Substitutions in a minibinder against a clostridial putative pre-16S rRNA nuclease

The target was a putative pre-16S rRNA nuclease from Clostridia, or possibly one domain of it.

Target sequence: MKRFLGIDYGDARTGIAITDALGITAQGLETINNKGSDKIILKRLDELFSQYDVDTIVIGRPINMNGTESERTETTDKFIHKLKCKYNNMKIEIIDERLTTVAAHKTMNFLDVNKYKKKNIVDTISAVYILETYLNKMKNS

Starting binder sequence: DSELEKALRALERWAAEHIARNFKKIYDHMKEQGVTSPEEKQIYYDLMEEVVQYNDNILKQFLKANQ

Structure prediction before any mutation:
């Protein structure tokens, strides 16, 4: 069974989660400190794909709760396009970040209050919730 | 250090909840597949151990980042 890889894209930091080999669980893997460079993310993804047998990328798409797009939506959409172009043999699944649970939002908000020392963990946990949202959608379909 | 302690407790709670929900997912999947042999069950028990290890790694990363 191939793994799914979850992404919480950001221009400064990008959170990564991965499933187990059976695709049952979602685990936090790392945060990439990409520092405004999408190339750093893509290079790290190449390394991860050589280590793990991944066939699906699950990426969060931030959108305002009222359904309007933001600047973060636009930059994420540009990054998704780069993923599709580079990894054209992979399935790319997009998760509307409004679909995450209230518990996920509370956890993220609580951890974010303690910001400078904890930001890498928040991004990683966000990626876990994105990937779990996808897995739960698959189970219920 | 009070904020650090609060953040650590929150992360520990998150890890415990993550472990619990993923143990349930693993157990339910094992039942759905009709797994009965000890050898096949061990595959699922190994996944449960992986869940614990990933969460332990997150806690270790948090502690390192806040040294």

All structures here were computed, and every outcome came from comparing predicted interfaces, with nothing measured experimentally.

Trial 1. Together, L4A, L47F, V51S and F62L reduced predicted binding relative to the starting design, which remained the reference. On the binder's second helix, Phe47 added target Ala21 and Ile24 to leucine's partners, Asp20 and Leu22, while Ser51 hydrogen-bonded to target Gln27. Leu62 kept the contacts with target Lys118 and Ile121, and position 4 stayed peripheral. The added contacts did not explain the decline, and no single substitution could be blamed.

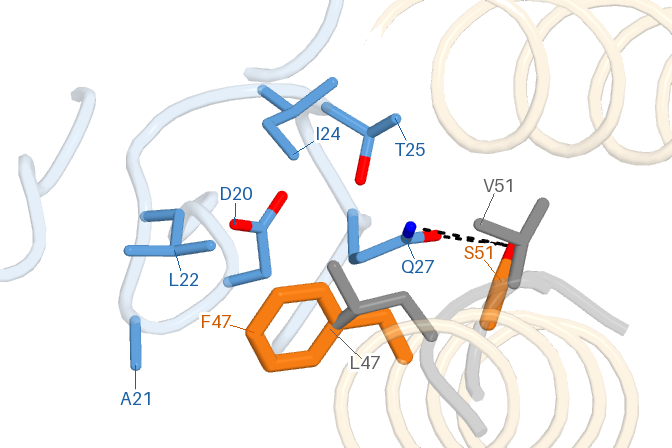
L47F and V51S near target Asp20, Leu22, Ile24 and Gln27, with old side chains gray, new ones orange and target residues blue. Only one of the repeated predictions is pictured each time, with dashes for its possible hydrogen bonds; only those that persist from model to model count as bonds in the text.

Trial 2. With W14V, H18T, Y44I and Q61F, the design underperformed badly in silico and was set aside. It could not be placed reliably on the target, so its contacts were unknown. In the reference's first helix, Trp14 lay against target Thr107, Ile125 and Tyr129, hydrogen-bonding to the last, and His18 bonded to the backbone of target Ala26. On the second helix, Tyr44 covered target Leu22, while Gln61 made only glancing contacts. Shrinking three ring-bearing side chains at once plausibly removed too much support.

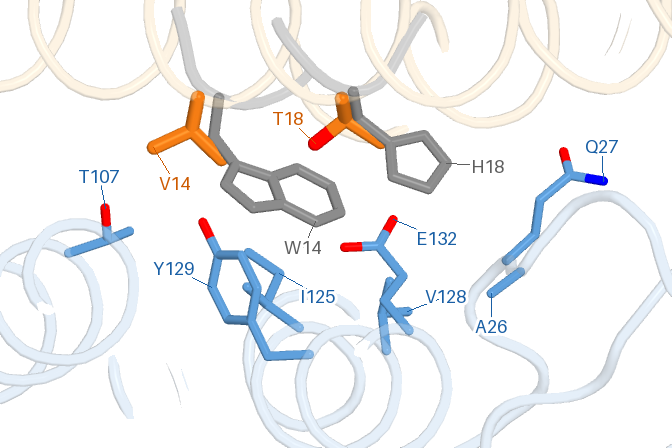
W14V and H18T with target Ala26, Thr107, Ile125 and Tyr129.

Trial 3. The combination of L47K, V51H, F62M and A65L gave a much poorer predicted binder and was dropped. Lys47 kept target Asp20 but lost Leu22, and Met62 only grazed target Leu111 and Ile121, where phenylalanine had sat firmly against Lys118 and Ile121. His51 gained a hydrogen bond to target Thr25, and Leu65 reached target Lys117. Weaker hydrophobic packing may have outweighed these gains.

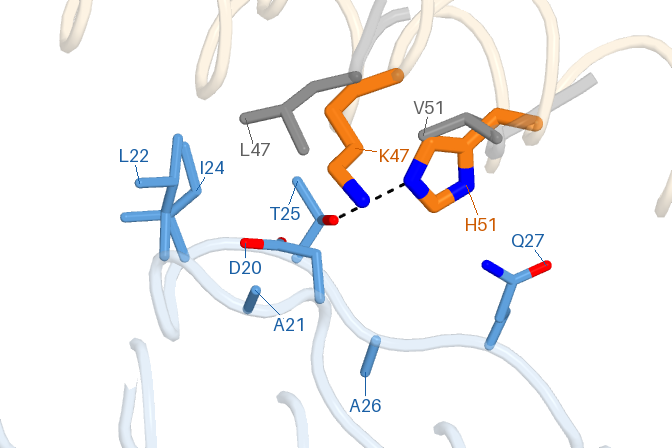
L47K and V51H beside target Asp20, Leu22, Thr25 and Gln27.

Trial 4. E3A left predicted binding essentially unchanged, and the reference stood. Near the start of the first helix, Glu3 had only brushed target Asn114 and Lys118, and alanine similarly brushed Asn114 and Tyr116. Binder His18 and Asn55 gained hydrogen bonds to target Gln27, with no net benefit.

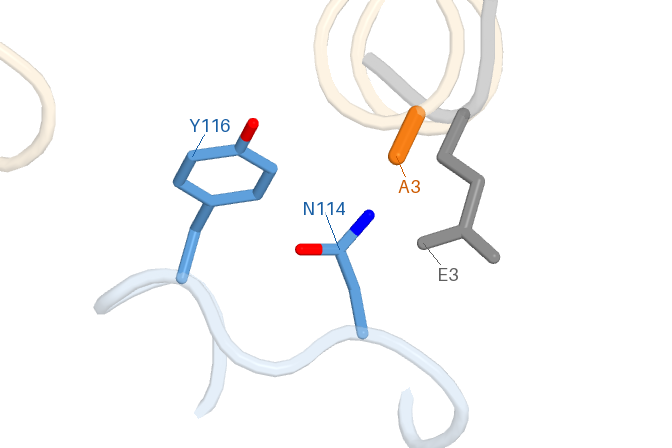
E3A next to target Asn114 and Tyr116.

Trial 5. N66T was predicted to bind about as well as the reference and was not retained. At the end of the second helix, a faint contact with target Lys118 gave way to threonine resting against target Tyr116. A contact so near the binder's terminus may have been too exposed to matter.

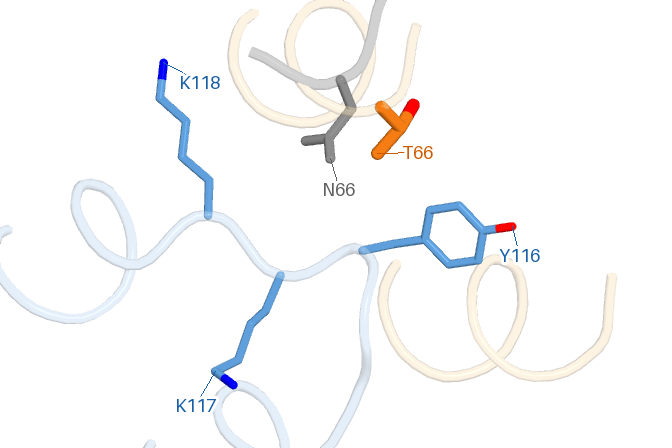
N66T with target Tyr116, Lys117 and Lys118.

Trial 6. L47A outperformed the reference in silico and replaced it. Alanine kept the contact with target Asp20, while target Leu22 was now met by binder Ile43 instead. Binder Lys25 settled against target Thr25 and binder His18 bonded to target Gln27, although binder Trp14 lost its packing against target Tyr129. A small side chain may have let the helices seat better, consistent with the poorer results of the designs carrying phenylalanine or lysine here.

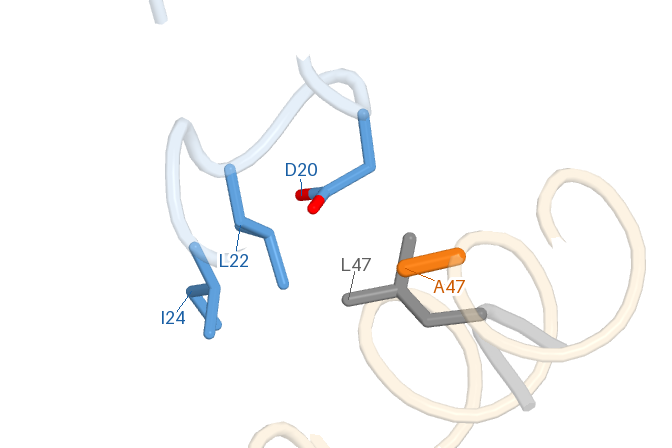
L47A facing target Asp20, Leu22 and Ile24.

Trial 7. Predicted binding fell sharply with F62H, so phenylalanine stayed. Histidine still touched target Lys118 but no longer reached Ile121, and binder Gln61 lost a hydrogen bond to the backbone of target Leu29. A smaller, polar ring was probably a poor partner for the hydrophobic isoleucine. The leucine and methionine tried here had also been in poorer designs, though alongside other substitutions.

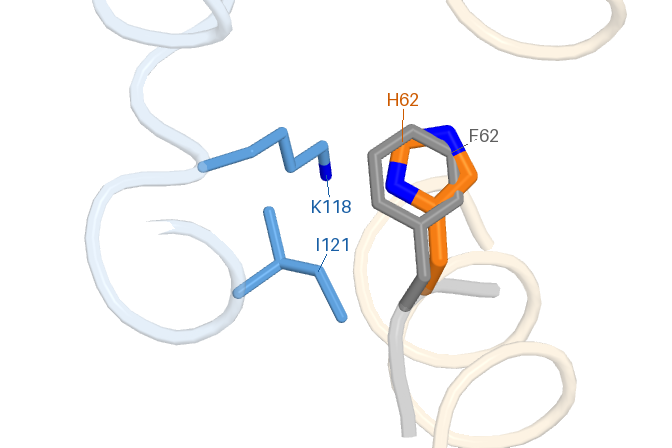
F62H with target Lys118 and Ile121.

Trial 8. Pairing I26Y with I58L made no appreciable difference to predicted binding, and neither was kept. On the first helix, Tyr26 extended isoleucine's contact with target Thr25 to Asp20 and Ile24, hydrogen-bonding to Asp20 and Thr25. On the second, Leu58 exchanged target Gly28 for Ile121 and Thr124. Binder Ala47 meanwhile lost target Asp20, so gains and losses may have cancelled.

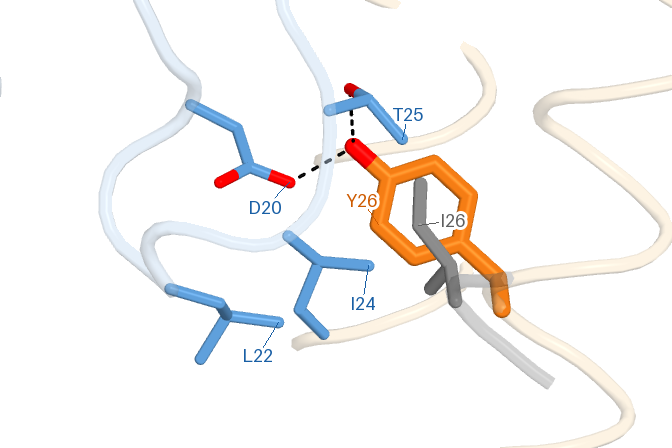
I26Y among target Asp20, Ile24 and Thr25.

Trial 9. Y54L with L63I yielded a better predicted binder, which became the reference. Midway along the second helix, Tyr54 had contacted target Ile18, Gln27 and Leu29 and hydrogen-bonded to target Tyr52, whereas leucine kept only Gln27. Position 63 had no lasting target contact in either form. The contacts did not explain the gain. The bulky tyrosine may have hindered seating, but the two substitutions were not tested separately.

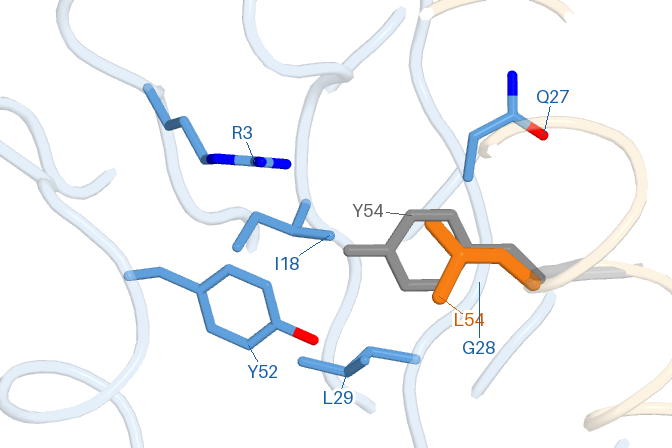
Y54L near target Ile18, Gln27, Leu29 and Tyr52.

Trial 10. On its own, I58L was expected to enhance affinity, and it was carried forward. Isoleucine had lain against target Gly28 and Leu29, while leucine reached Ile121 and Thr124 on a target helix. Leucine branches farther from the backbone and favors helices more, either of which could have helped. Its neutral showing in trial 8 may have reflected the accompanying Tyr26 or the older binder background.

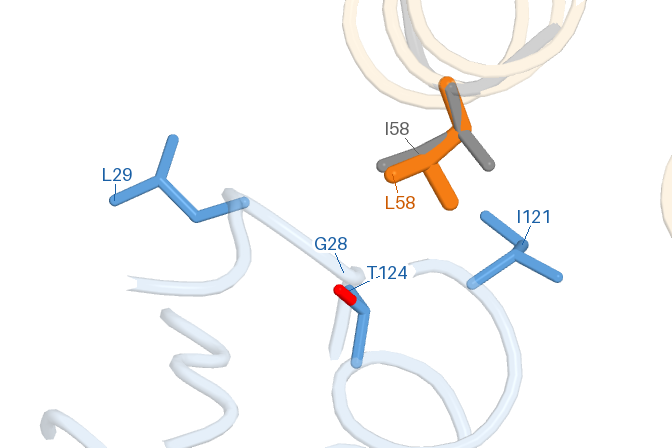
I58L with target Gly28, Leu29, Ile121 and Thr124.

Trial 11. E3A, tried on the updated reference, again had no clear effect on predicted binding and was not adopted. This time Glu3 had rested against target Tyr116 and made a backbone hydrogen bond to it, whereas alanine merely skimmed target Val113 and Asn114. These contacts at the rim appeared dispensable.

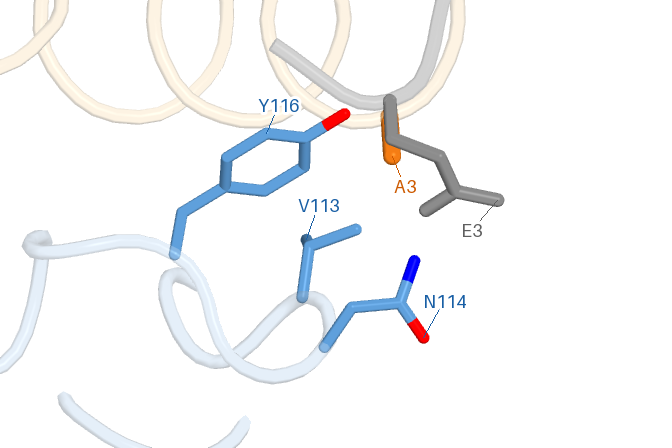
E3A beside target Val113, Asn114 and Tyr116.

Trial 12. W14I was predicted to bind far worse and was discarded. Tryptophan had contacted target Thr107 and Ile125 and hydrogen-bonded to Tyr129, while isoleucine touched Phe110 and Leu111 instead. Binder Phe62 and Asn66 picked up target Tyr116 as binder Glu3 lost it. Hydrophobicity alone seemed insufficient, since isoleucine, like the valine of trial 2, lacks both the broad indole ring and its hydrogen-bond donor.

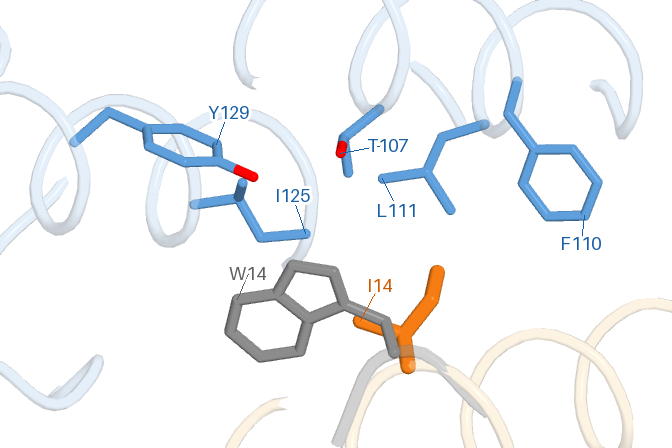
W14I among target Thr107, Phe110, Leu111, Ile125 and Tyr129.

Trial 13. E50L was expected to reduce affinity greatly, and the reference was kept. From the second helix, Glu50 had formed a salt bridge with target Arg3 and a hydrogen bond to the backbone of target Ala21. Leucine could make neither and lay against the charged target Asp20. Binder Glu3, Ala47 and Gln61 also lost contacts, with target Tyr116, Leu22 and Leu29 respectively, suggesting that the carboxylate helped position the whole binder.

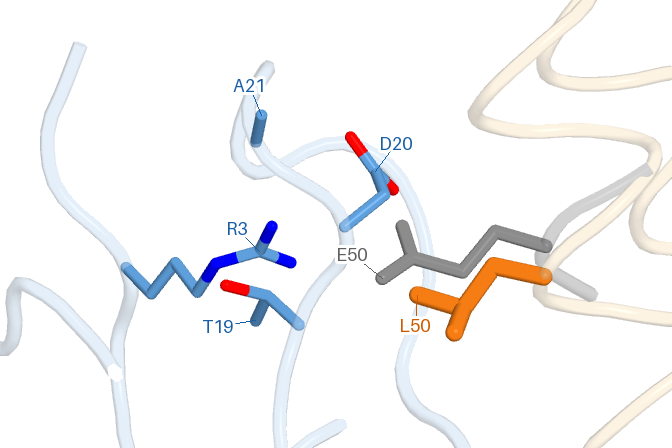
E50L with target Arg3, Asp20 and Ala21.

Trial 14. Predicted binding improved with D1S, N22S, N57D and A65E, and all four entered the reference. On the first helix, Ser22 kept the contact with target Thr25 and added a hydrogen bond to Gln27, while nearby binder Lys25 gained a salt bridge to target Glu132. Glu65 lay against target Asn120 and hydrogen-bonded to it, replacing alanine's backbone bond to target Lys118. Positions 1 and 57 made no persistent target contact. The new polar interactions were a plausible cause, but credit belonged to the set.

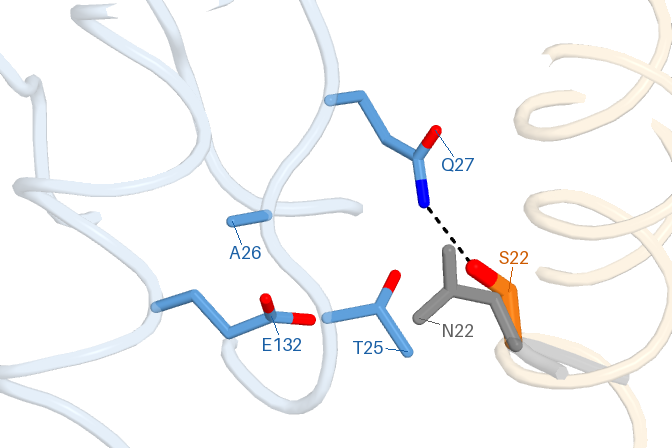
N22S near target Thr25, Gln27 and Glu132.

Trial 15. K25R performed on a par with the reference in silico, and lysine remained. Arginine stayed against target Thr25 but traded the salt bridge with Glu132 for a hydrogen bond to Asn136, while binder Tyr44 gained target Ile24. Either long, basic side chain apparently found a suitable polar partner.

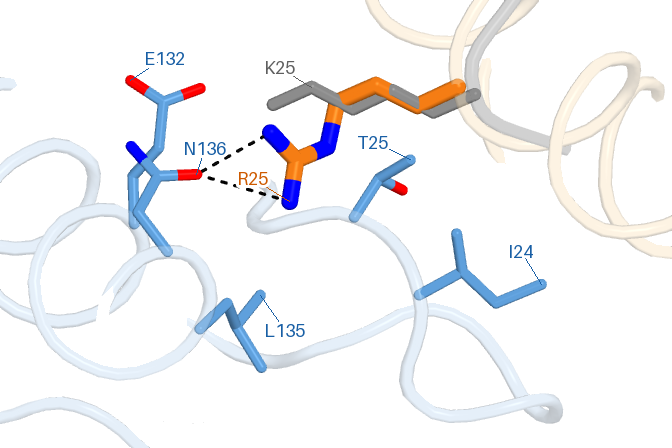
K25R with target Thr25, Glu132 and Asn136.

Trial 16. I26H was neither a better nor a poorer predicted binder and was not taken forward. Histidine preserved the contacts with target Ile24 and Thr25 and also reached Asp20, forming a hydrogen bond. As with tyrosine earlier, that bond brought no net gain, perhaps because it only replaced bonds to water.

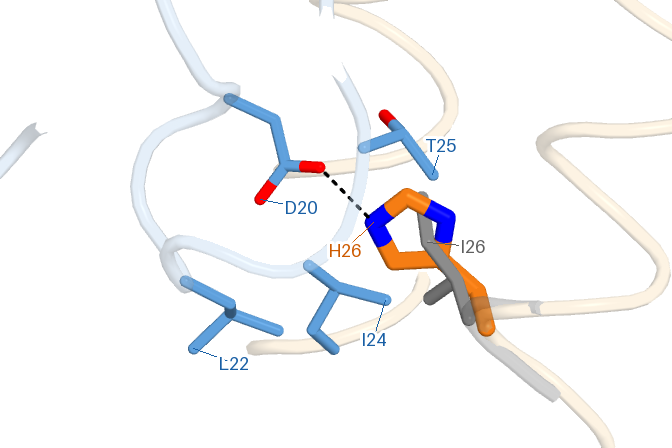
I26H beside target Asp20, Ile24 and Thr25.

Trial 17. I26P together with N66D greatly reduced predicted binding, and both were dropped. Pro26 kept target Thr25 but lost Ile24, and neighboring binder Lys25 lost its salt bridge to target Glu132. Asp66 gained a salt bridge to target Lys118, and binder Ala47, Val51 and Leu58 added contacts, without rescuing the design. Proline lacks the backbone NH needed within a helix, making it the likelier cause, although it was not tested alone.

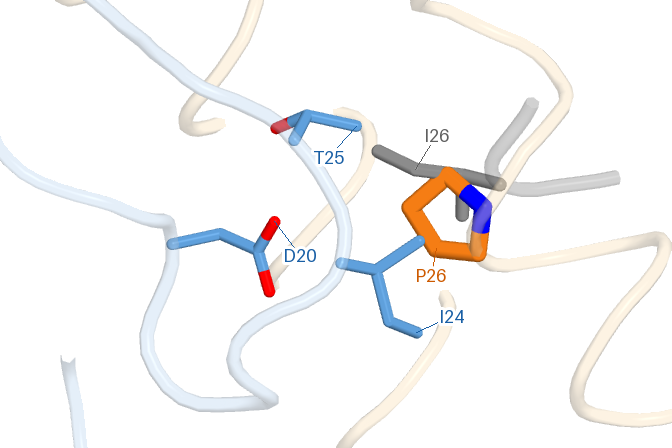
I26P with target Asp20, Ile24 and Thr25.

Trial 18. With A7F and A10E, predicted binding stayed about level, so the reference held. On the first helix, Phe7 reached target Leu111, Tyr116 and Ile121, where alanine had made no consistent contact, and Glu10 touched target Phe110 as alanine had. Binder Glu3 gained a salt bridge to target Lys115. However, binder Trp14 lost target Thr107 and binder Gln61 lost its bond to target Leu29, so the new contacts may have come at the expense of established ones.

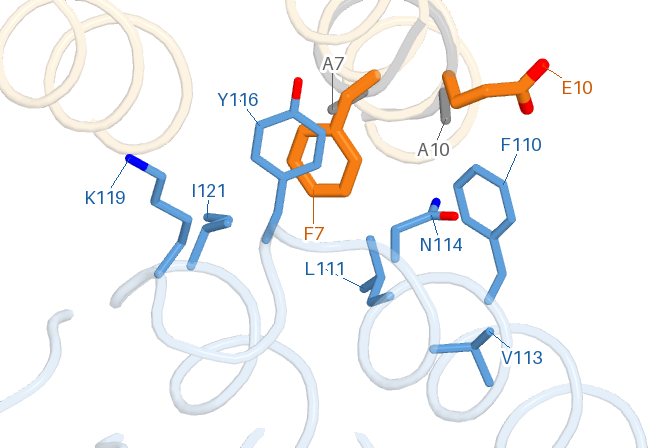
A7F and A10E near target Phe110, Leu111, Tyr116 and Ile121.

Trial 19. K25R, E40R, L54M and E65A together were expected to leave affinity much the same and were not kept. Arg25 again exchanged target Glu132 for Asn136, also bonding to the backbone of target Ile24. Met54 lay against target Gln27 as leucine had, and position 40 stayed out of contact. Ala65 gave up target Asn120, suggesting that this interaction was not essential, unless the other substitutions compensated.

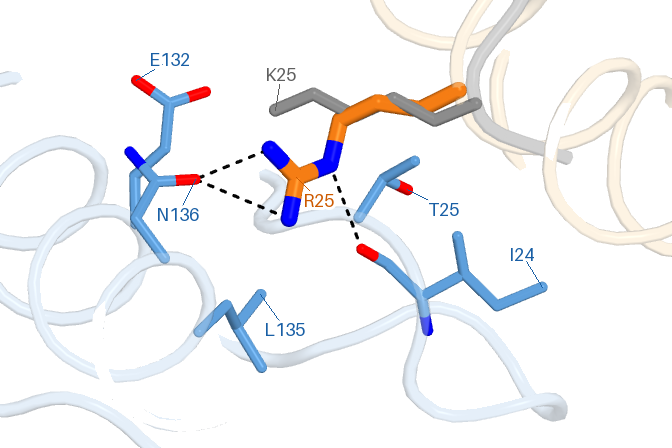
K25R among target Ile24, Thr25, Glu132 and Asn136.

The best design overall came from trial 14 and carried D1S, N22S, L47A, Y54L, N57D, I58L, L63I and A65E. It was predicted to bind far better than the starting design, with a confidently modelled interface.

Final binder sequence: SSELEKALRALERWAAEHIARSFKKIYDHMKEQGVTSPEEKQIYYDAMEEVVQLNDDLLKQFIKENQ

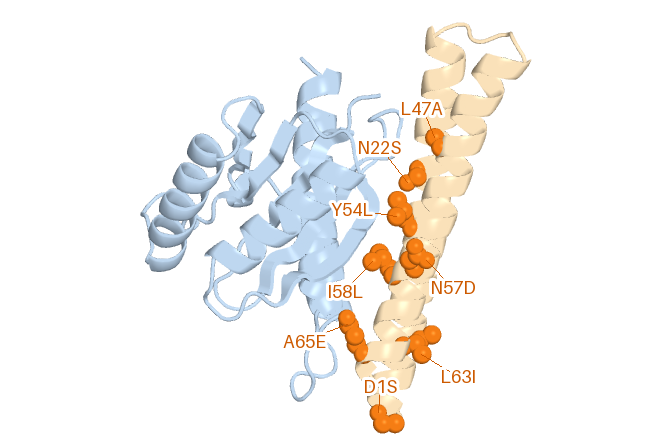
The whole final complex, with the target pale blue, the binder pale orange and side chains that differ from the start as orange spheres.

The predictions favored three side chains above all, since replacing each alone was very costly. These were binder Trp14 against target Thr107, Ile125 and Tyr129, binder Phe62 against target Ile121, and binder Glu50 at target Arg3 and the Ala21 backbone. Binder Leu58 improved on isoleucine and joined binder Leu11 and Phe62 around target Ile121. Near target Leu22, a small alanine was preferred at binder position 47, with Ile43 and Tyr44 beside it.

Around target Gln27, the best design offered hydrogen bonds from binder His18, Ser22 and Asn55 and packing from Val51 and Leu54, though their individual contributions were not isolated. Binder position 25 accepted lysine or arginine, and position 26 accepted isoleucine or histidine against target Ile24 and Thr25. Binder positions 3 and 66, at the rim, offered no predicted gain.

The predictions argued against a smaller aliphatic residue at binder position 14, a polar ring at 62, a hydrophobic replacement at 50 and, less certainly, bulk at 47 or proline at 26. Extra contacts often brought no predicted benefit, so the favored approach was to preserve the three anchors and refine the fit around them.